# Mutating a nanobody against a Desulfomonile tiedjei enzyme

The target was a putative metal-sulfur cluster biosynthetic enzyme from Desulfomonile tiedjei.

Target sequence: MSRRDELEQVLSQIIDPETGLSIVRMEIIHDLAEHDGKVSLVFRPSSPVCPMAYSLANAIKQKIGSIEWVDSVTINVENFVRADHLQSLLNG

Starting nanobody, numbered sequentially: QVQLQESGGGLVQAGGSLRLSCAASGSISSINAMGWYRQAPGKEREFVAGIASGGSTNYADSVKGRFTISRDNAKNTVYLQMNSLKPEDTAVYYCAVTFYPPGDELLPIPEFYDYWGQGTQVTVSS

Every structure and effect on binding was computationally predicted rather than measured.

## Step 1

F99->L + G103->D altered the binder's CDR3 loop, where F99 lay against target P17 and M52 and G103 had no stable contact. In silico, affinity improved over the starting design, and this variant became the parent sequence.

L99 kept only target P17, and D103 grazed target Q62. The binder's Y100 backbone gained a hydrogen bond to target N58 and its I109 reached target L89, while contacts with target L56 and H85 disappeared. The loop may have settled more favorably.

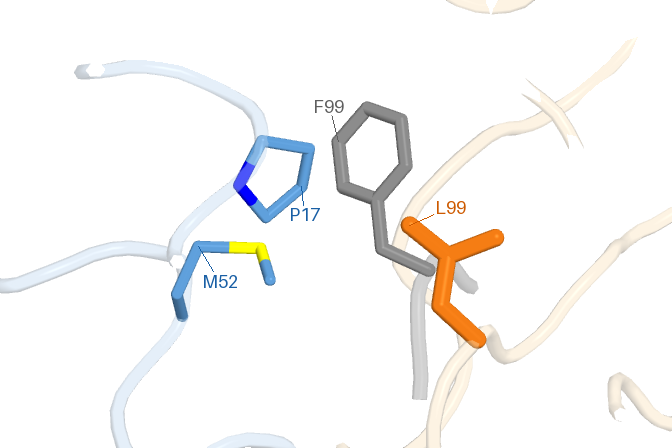
F99->L beside target P17 and M52, with the old side chain gray, the new one orange and target residues blue. The close-ups each come from a single predicted structure, whose polar contacts are dashed; the discussion ignores those that don't recur across predictions.

## Step 2

Y100->K + E111->F came next. Y100 had touched target I14, S55 and A59, hydrogen bonding to the target's I15 backbone and N58. E111 had rested on target Y54 and formed a salt bridge with target R82. The pair greatly hurt predicted binding.

No reliable pose emerged. Plausibly, lysine brought charge to a partly nonpolar patch while phenylalanine removed the salt bridge.

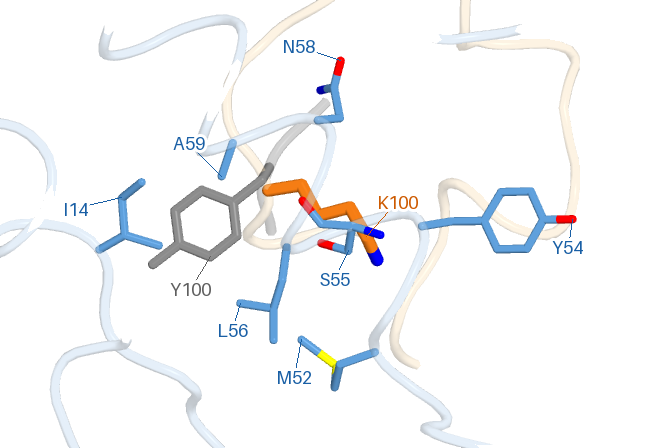
Y100->K overlaid on the parent pose, near target I14, S55 and A59.

## Step 3

E111->I + Y115->K replaced the partner of target R82 and a tyrosine that brushed target P17. Relative to the parent sequence, it was predicted to be highly detrimental.

The binder could not be placed confidently. Isoleucine cannot pair with arginine, and the added lysine may have worsened the charge balance.

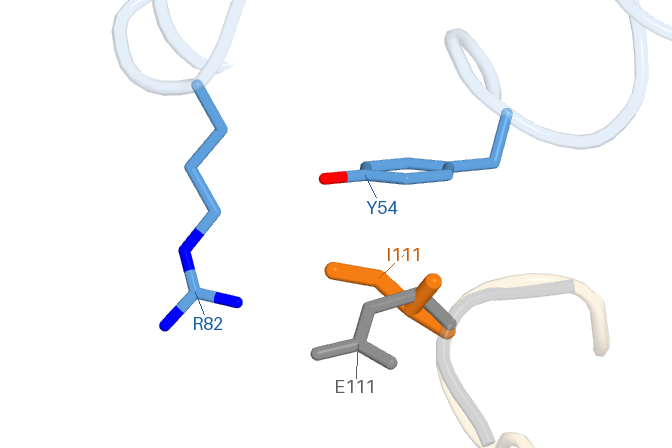
E111->I beside target Y54 and R82.

## Step 4

P102->Q + F112->W changed a proline skimming target N58 and Q62 and a ring nestled against target Y54, N58 and L89. Carrying both, the binder formed a weaker modelled interaction than the parent sequence.

The pose was uncertain. Tryptophan may have been too bulky here, or losing proline may have loosened the loop.

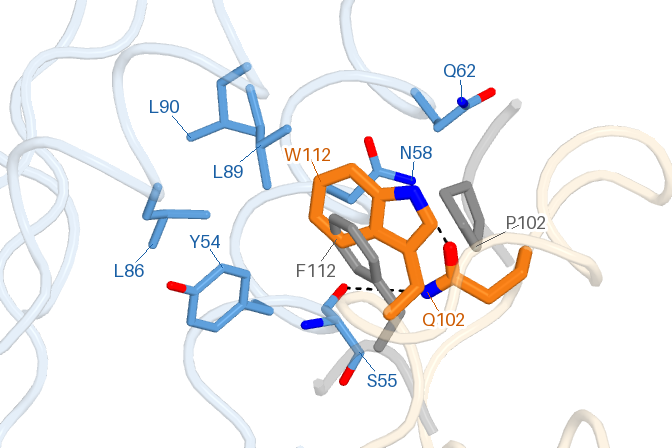
P102->Q + F112->W among target Y54, N58, Q62 and L89.

## Step 5

I109->L + F112->I altered two binder residues that shared target L89. Compared with the parent sequence, it produced much looser predicted binding.

New contacts could not be assigned. Both replacements were hydrophobic, suggesting that this patch also required a particular shape.

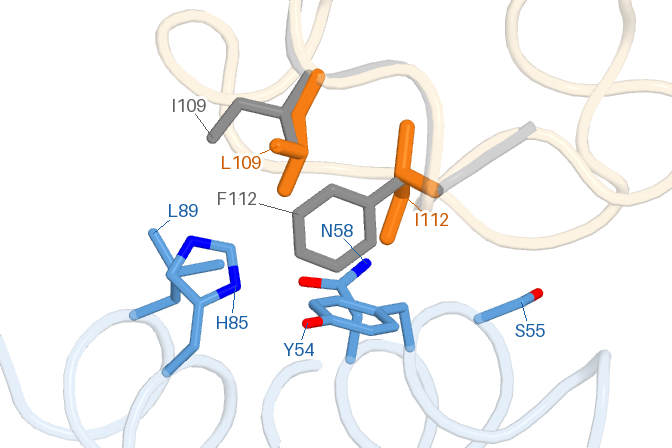
I109->L + F112->I near target Y54, N58 and L89.

## Step 6

P102->I + D114->V replaced the proline near target N58 and Q62 and an aspartate that touched target M52 and hydrogen bonded to target S55. Computed affinity rose above that of the parent sequence, and both mutations were carried forward.

I102 grazed target N58, and V114 lay against target M52. The S55 hydrogen bond vanished, as did the one from the binder's Y100 backbone to target N58. A nonpolar neighbor for methionine may have outweighed these losses, although neither mutation was tested alone.

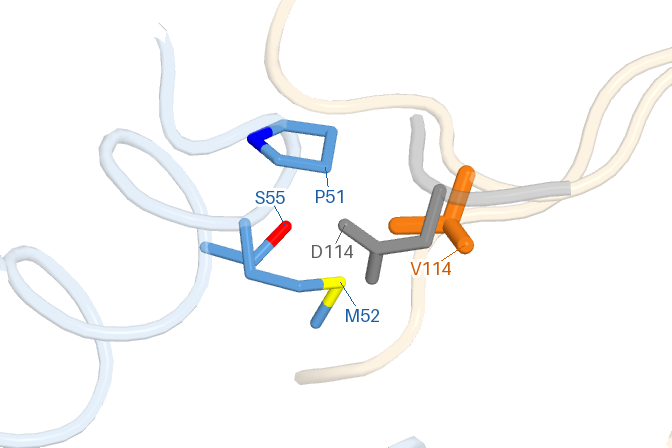
D114->V beside target P51, M52 and S55.

## Step 7

Next was Y100->G + I109->L. The tyrosine had contacted target S55, A59 and the I15 backbone, and the isoleucine target L89. The change hurt predicted binding.

G100 made no lasting contact, whereas L109 retained target L89 and binder Y115 gained a hydrogen bond to target E18. Losing the aromatic ring therefore seemed the likelier cause.

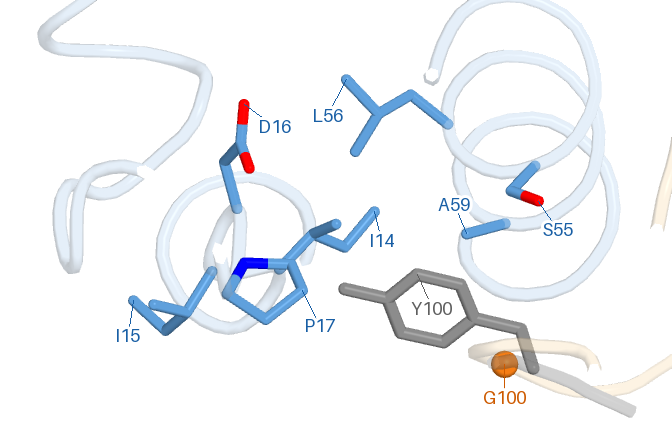
Y100->G near target I15, S55 and A59.

## Step 8

L106->I + F112->N changed a leucine lightly touching target N58 and L89 and the ring beside target Y54. Modelling marked it as very detrimental relative to the parent sequence.

No dependable pose was found. Small, polar asparagine probably could not replace phenylalanine against the target's tyrosine and leucine.

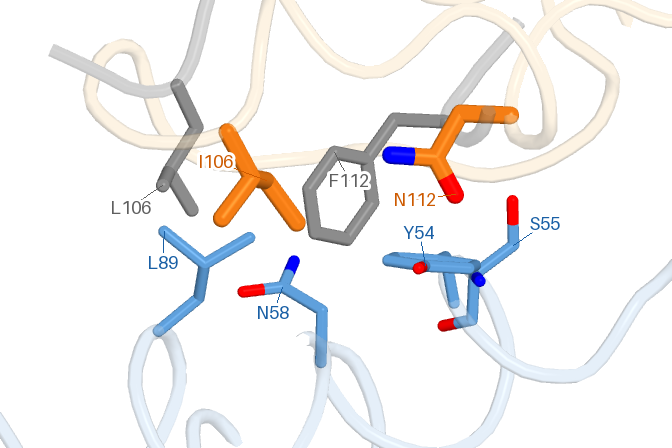
L106->I + F112->N near target Y54, N58 and L89.

## Step 9

Y100->R + V114->P replaced the binder's contacts with target I15, S55, A59 and M52. With these mutations, the predicted interaction was far weaker than that of the parent sequence.

The binder's placement was unresolved. Arginine's charge may have been costly to bury, and proline may have distorted the backbone.

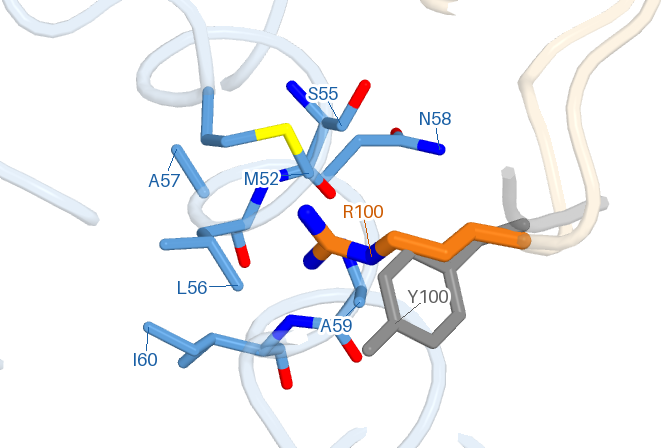
Y100->R superimposed on the parent pose, near target M52, S55 and A59.

## Step 10

Y100->N + L106->I altered the ring on target S55 and A59 and the leucine bordering target N58 and L89. It produced far looser computed binding than the parent sequence.

There was no trustworthy pose. Asparagine can hydrogen bond, but presumably lacked the broad packing surface of a ring.

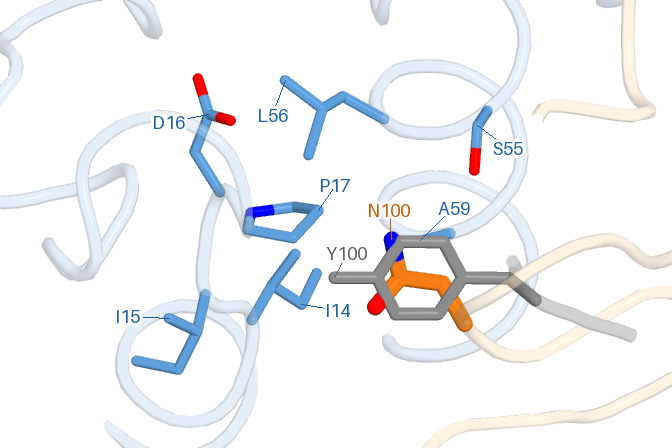
Y100->N beside target I14, I15, S55 and A59.

## Step 11

I102->W + E111->G changed a marginal contact with target N58 and the glutamate on target Y54 and R82. In silico, affinity declined sharply relative to the parent sequence.

The complex was too uncertain to interpret. Losing the salt bridge was a likely cause, though tryptophan's bulk could have contributed.

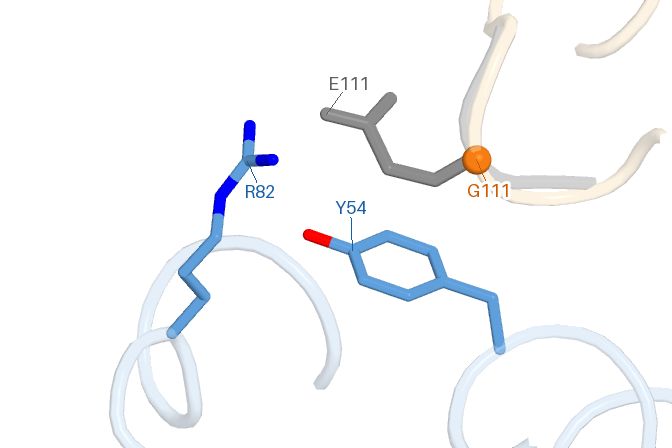
E111->G laid onto the parent pose, beside target Y54 and R82.

## Step 12

Y100->W + D104->P followed. Y100 had hydrogen bonded to the target's I15 backbone and touched its S55 and A59, while D104 had no consistent partner. The pair greatly helped predicted binding and entered the parent sequence.

W100 gave up the hydrogen bond and packed against target I14 and A59. P104 made no stable contact, but binder D103 gained a salt bridge with target K61. The larger ring may have covered the nonpolar patch better, and proline may have oriented the neighboring aspartate. Their contributions could not be separated.

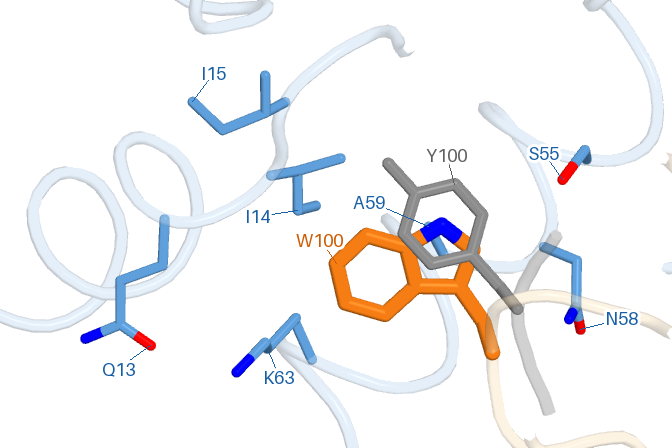
Y100->W among target I14, I15, S55 and A59.

## Step 13

I109->F + E111->W put aromatics at positions that had contacted target L89, Y54 and R82. It was predicted to be strongly detrimental relative to the parent sequence.

No clear pose formed. The rings may have crowded the interface, and neither offered a negative charge to target R82.

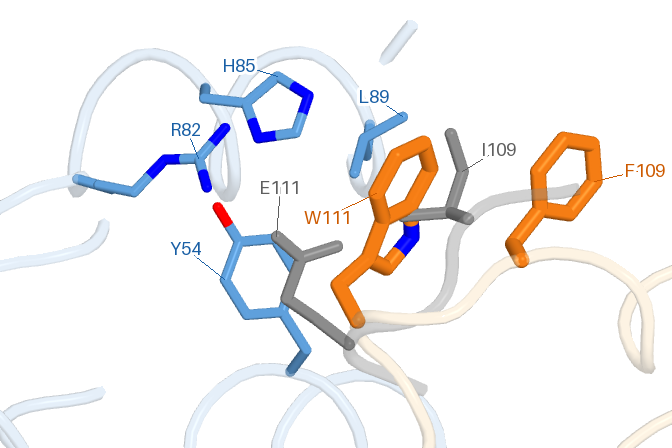
I109->F + E111->W near target Y54, R82 and L89.

## Step 14

L99->G + F112->W replaced the leucine on target P17 and the phenylalanine that by now touched target Y54, N58, L86 and L89. Carrying them, the binder had a much weaker modelled interaction than the parent sequence.

Its contacts were indeterminate. Glycine probably sacrificed packing and rigidity, while tryptophan again may have fitted poorly.

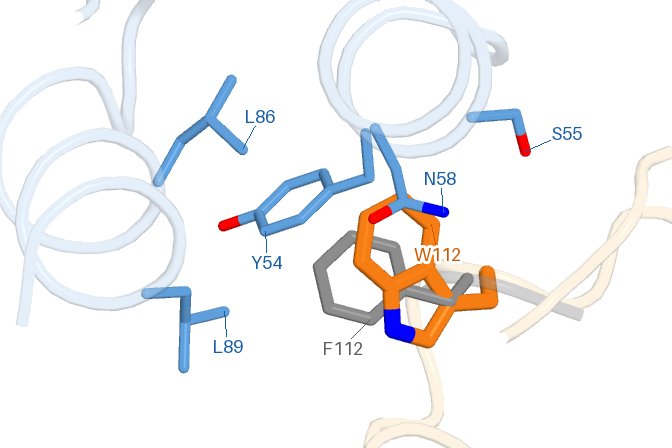
F112->W among target Y54, N58, L86 and L89.

## Step 15

E111->L + F112->Y altered both binder residues lying against target Y54. Compared with the parent sequence, it gave far looser predicted binding.

The pose was unreliable. Leucine could not keep the salt bridge to target R82, and tyrosine's hydroxyl may have been unwelcome near the target's leucines.

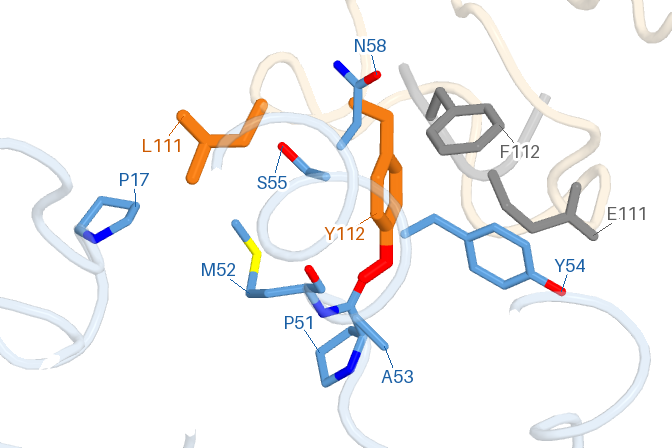
E111->L + F112->Y with target M52, Y54 and N58.

## Step 16

L106->F + F112->N changed two binder residues that both now rested on target L89. Computed affinity fell far below that of the parent sequence.

No convincing arrangement emerged. A ring at binder position 106 apparently could not make up for the one removed at 112.

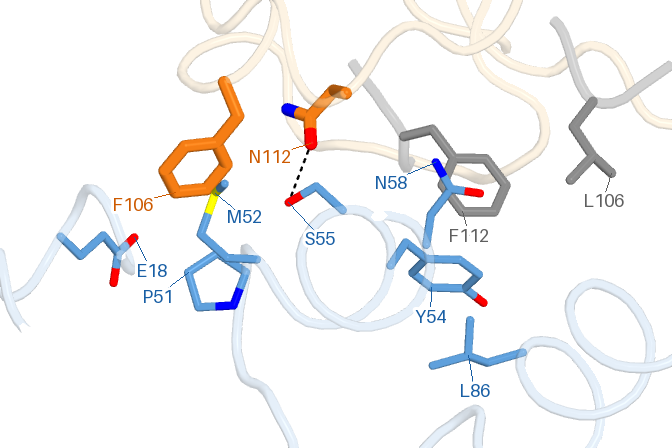
L106->F + F112->N with target Y54, N58 and L86.

## Step 17

W100->Y + F112->I restored tyrosine at the position touching target I14 and A59 and replaced the ring on target Y54, N58, L86 and L89. Together they severely hurt predicted binding.

The pose remained in doubt. Tyrosine had supported earlier complexes, so isoleucine seemed more suspect, though the reversion probably cost something too.

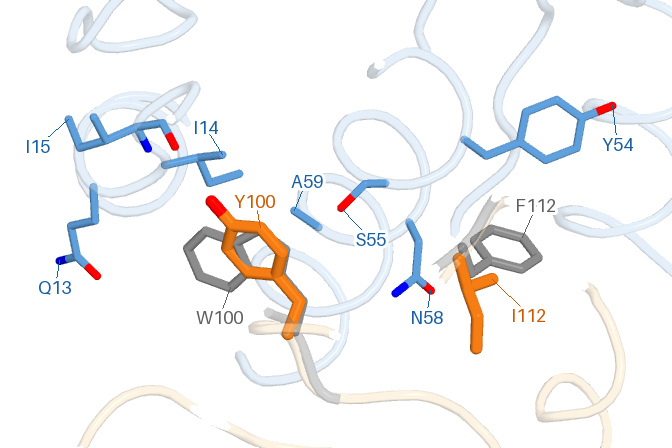
W100->Y + F112->I overlaid on the parent pose, near target I14, Y54 and A59.

## The final design and what the predictions favored

The best design came from step 12 and was predicted to bind far better than the start. It carried F99->L + Y100->W + P102->I + G103->D + D104->P + D114->V.

Final sequence: QVQLQESGGGLVQAGGSLRLSCAASGSISSINAMGWYRQAPGKEREFVAGIASGGSTNYADSVKGRFTISRDNAKNTVYLQMNSLKPEDTAVYYCAVTLWPIDPELLPIPEFYVYWGQGTQVTVSS

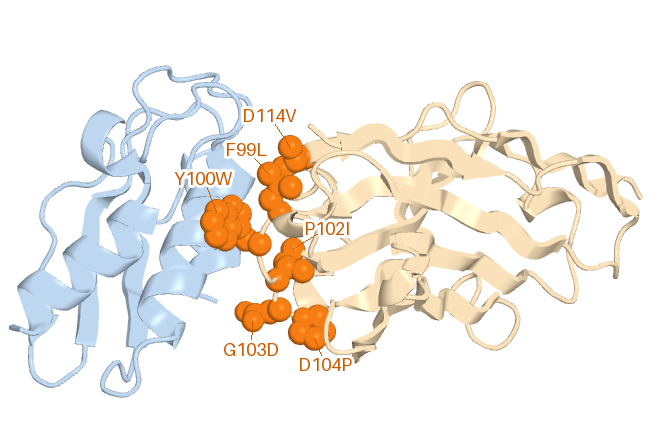
The final complex, with the target pale blue, the binder pale orange and the mutated side chains as orange spheres.

CDR3 carried the confidently modelled interface. The predictions favored a large aromatic at binder position 100 against target I14 and A59, glutamate at 111 for target R82, and phenylalanine at 112 against target Y54, N58, L86 and L89.

Around these, they favored aliphatic binder side chains: L99 on target P17, V114 on target M52, and L106 and I109 on target L89. Binder D103 paired with target K61, perhaps helped by the adjacent proline, while binder P101 touched target Q62 and made a backbone hydrogen bond to target N58.

The predictions disfavored variants with small or positively charged residues at binder position 100, uncharged residues at 111, or any tested replacement of F112, even another aromatic. Because mutations always came in pairs, each of these preferences remained an inference.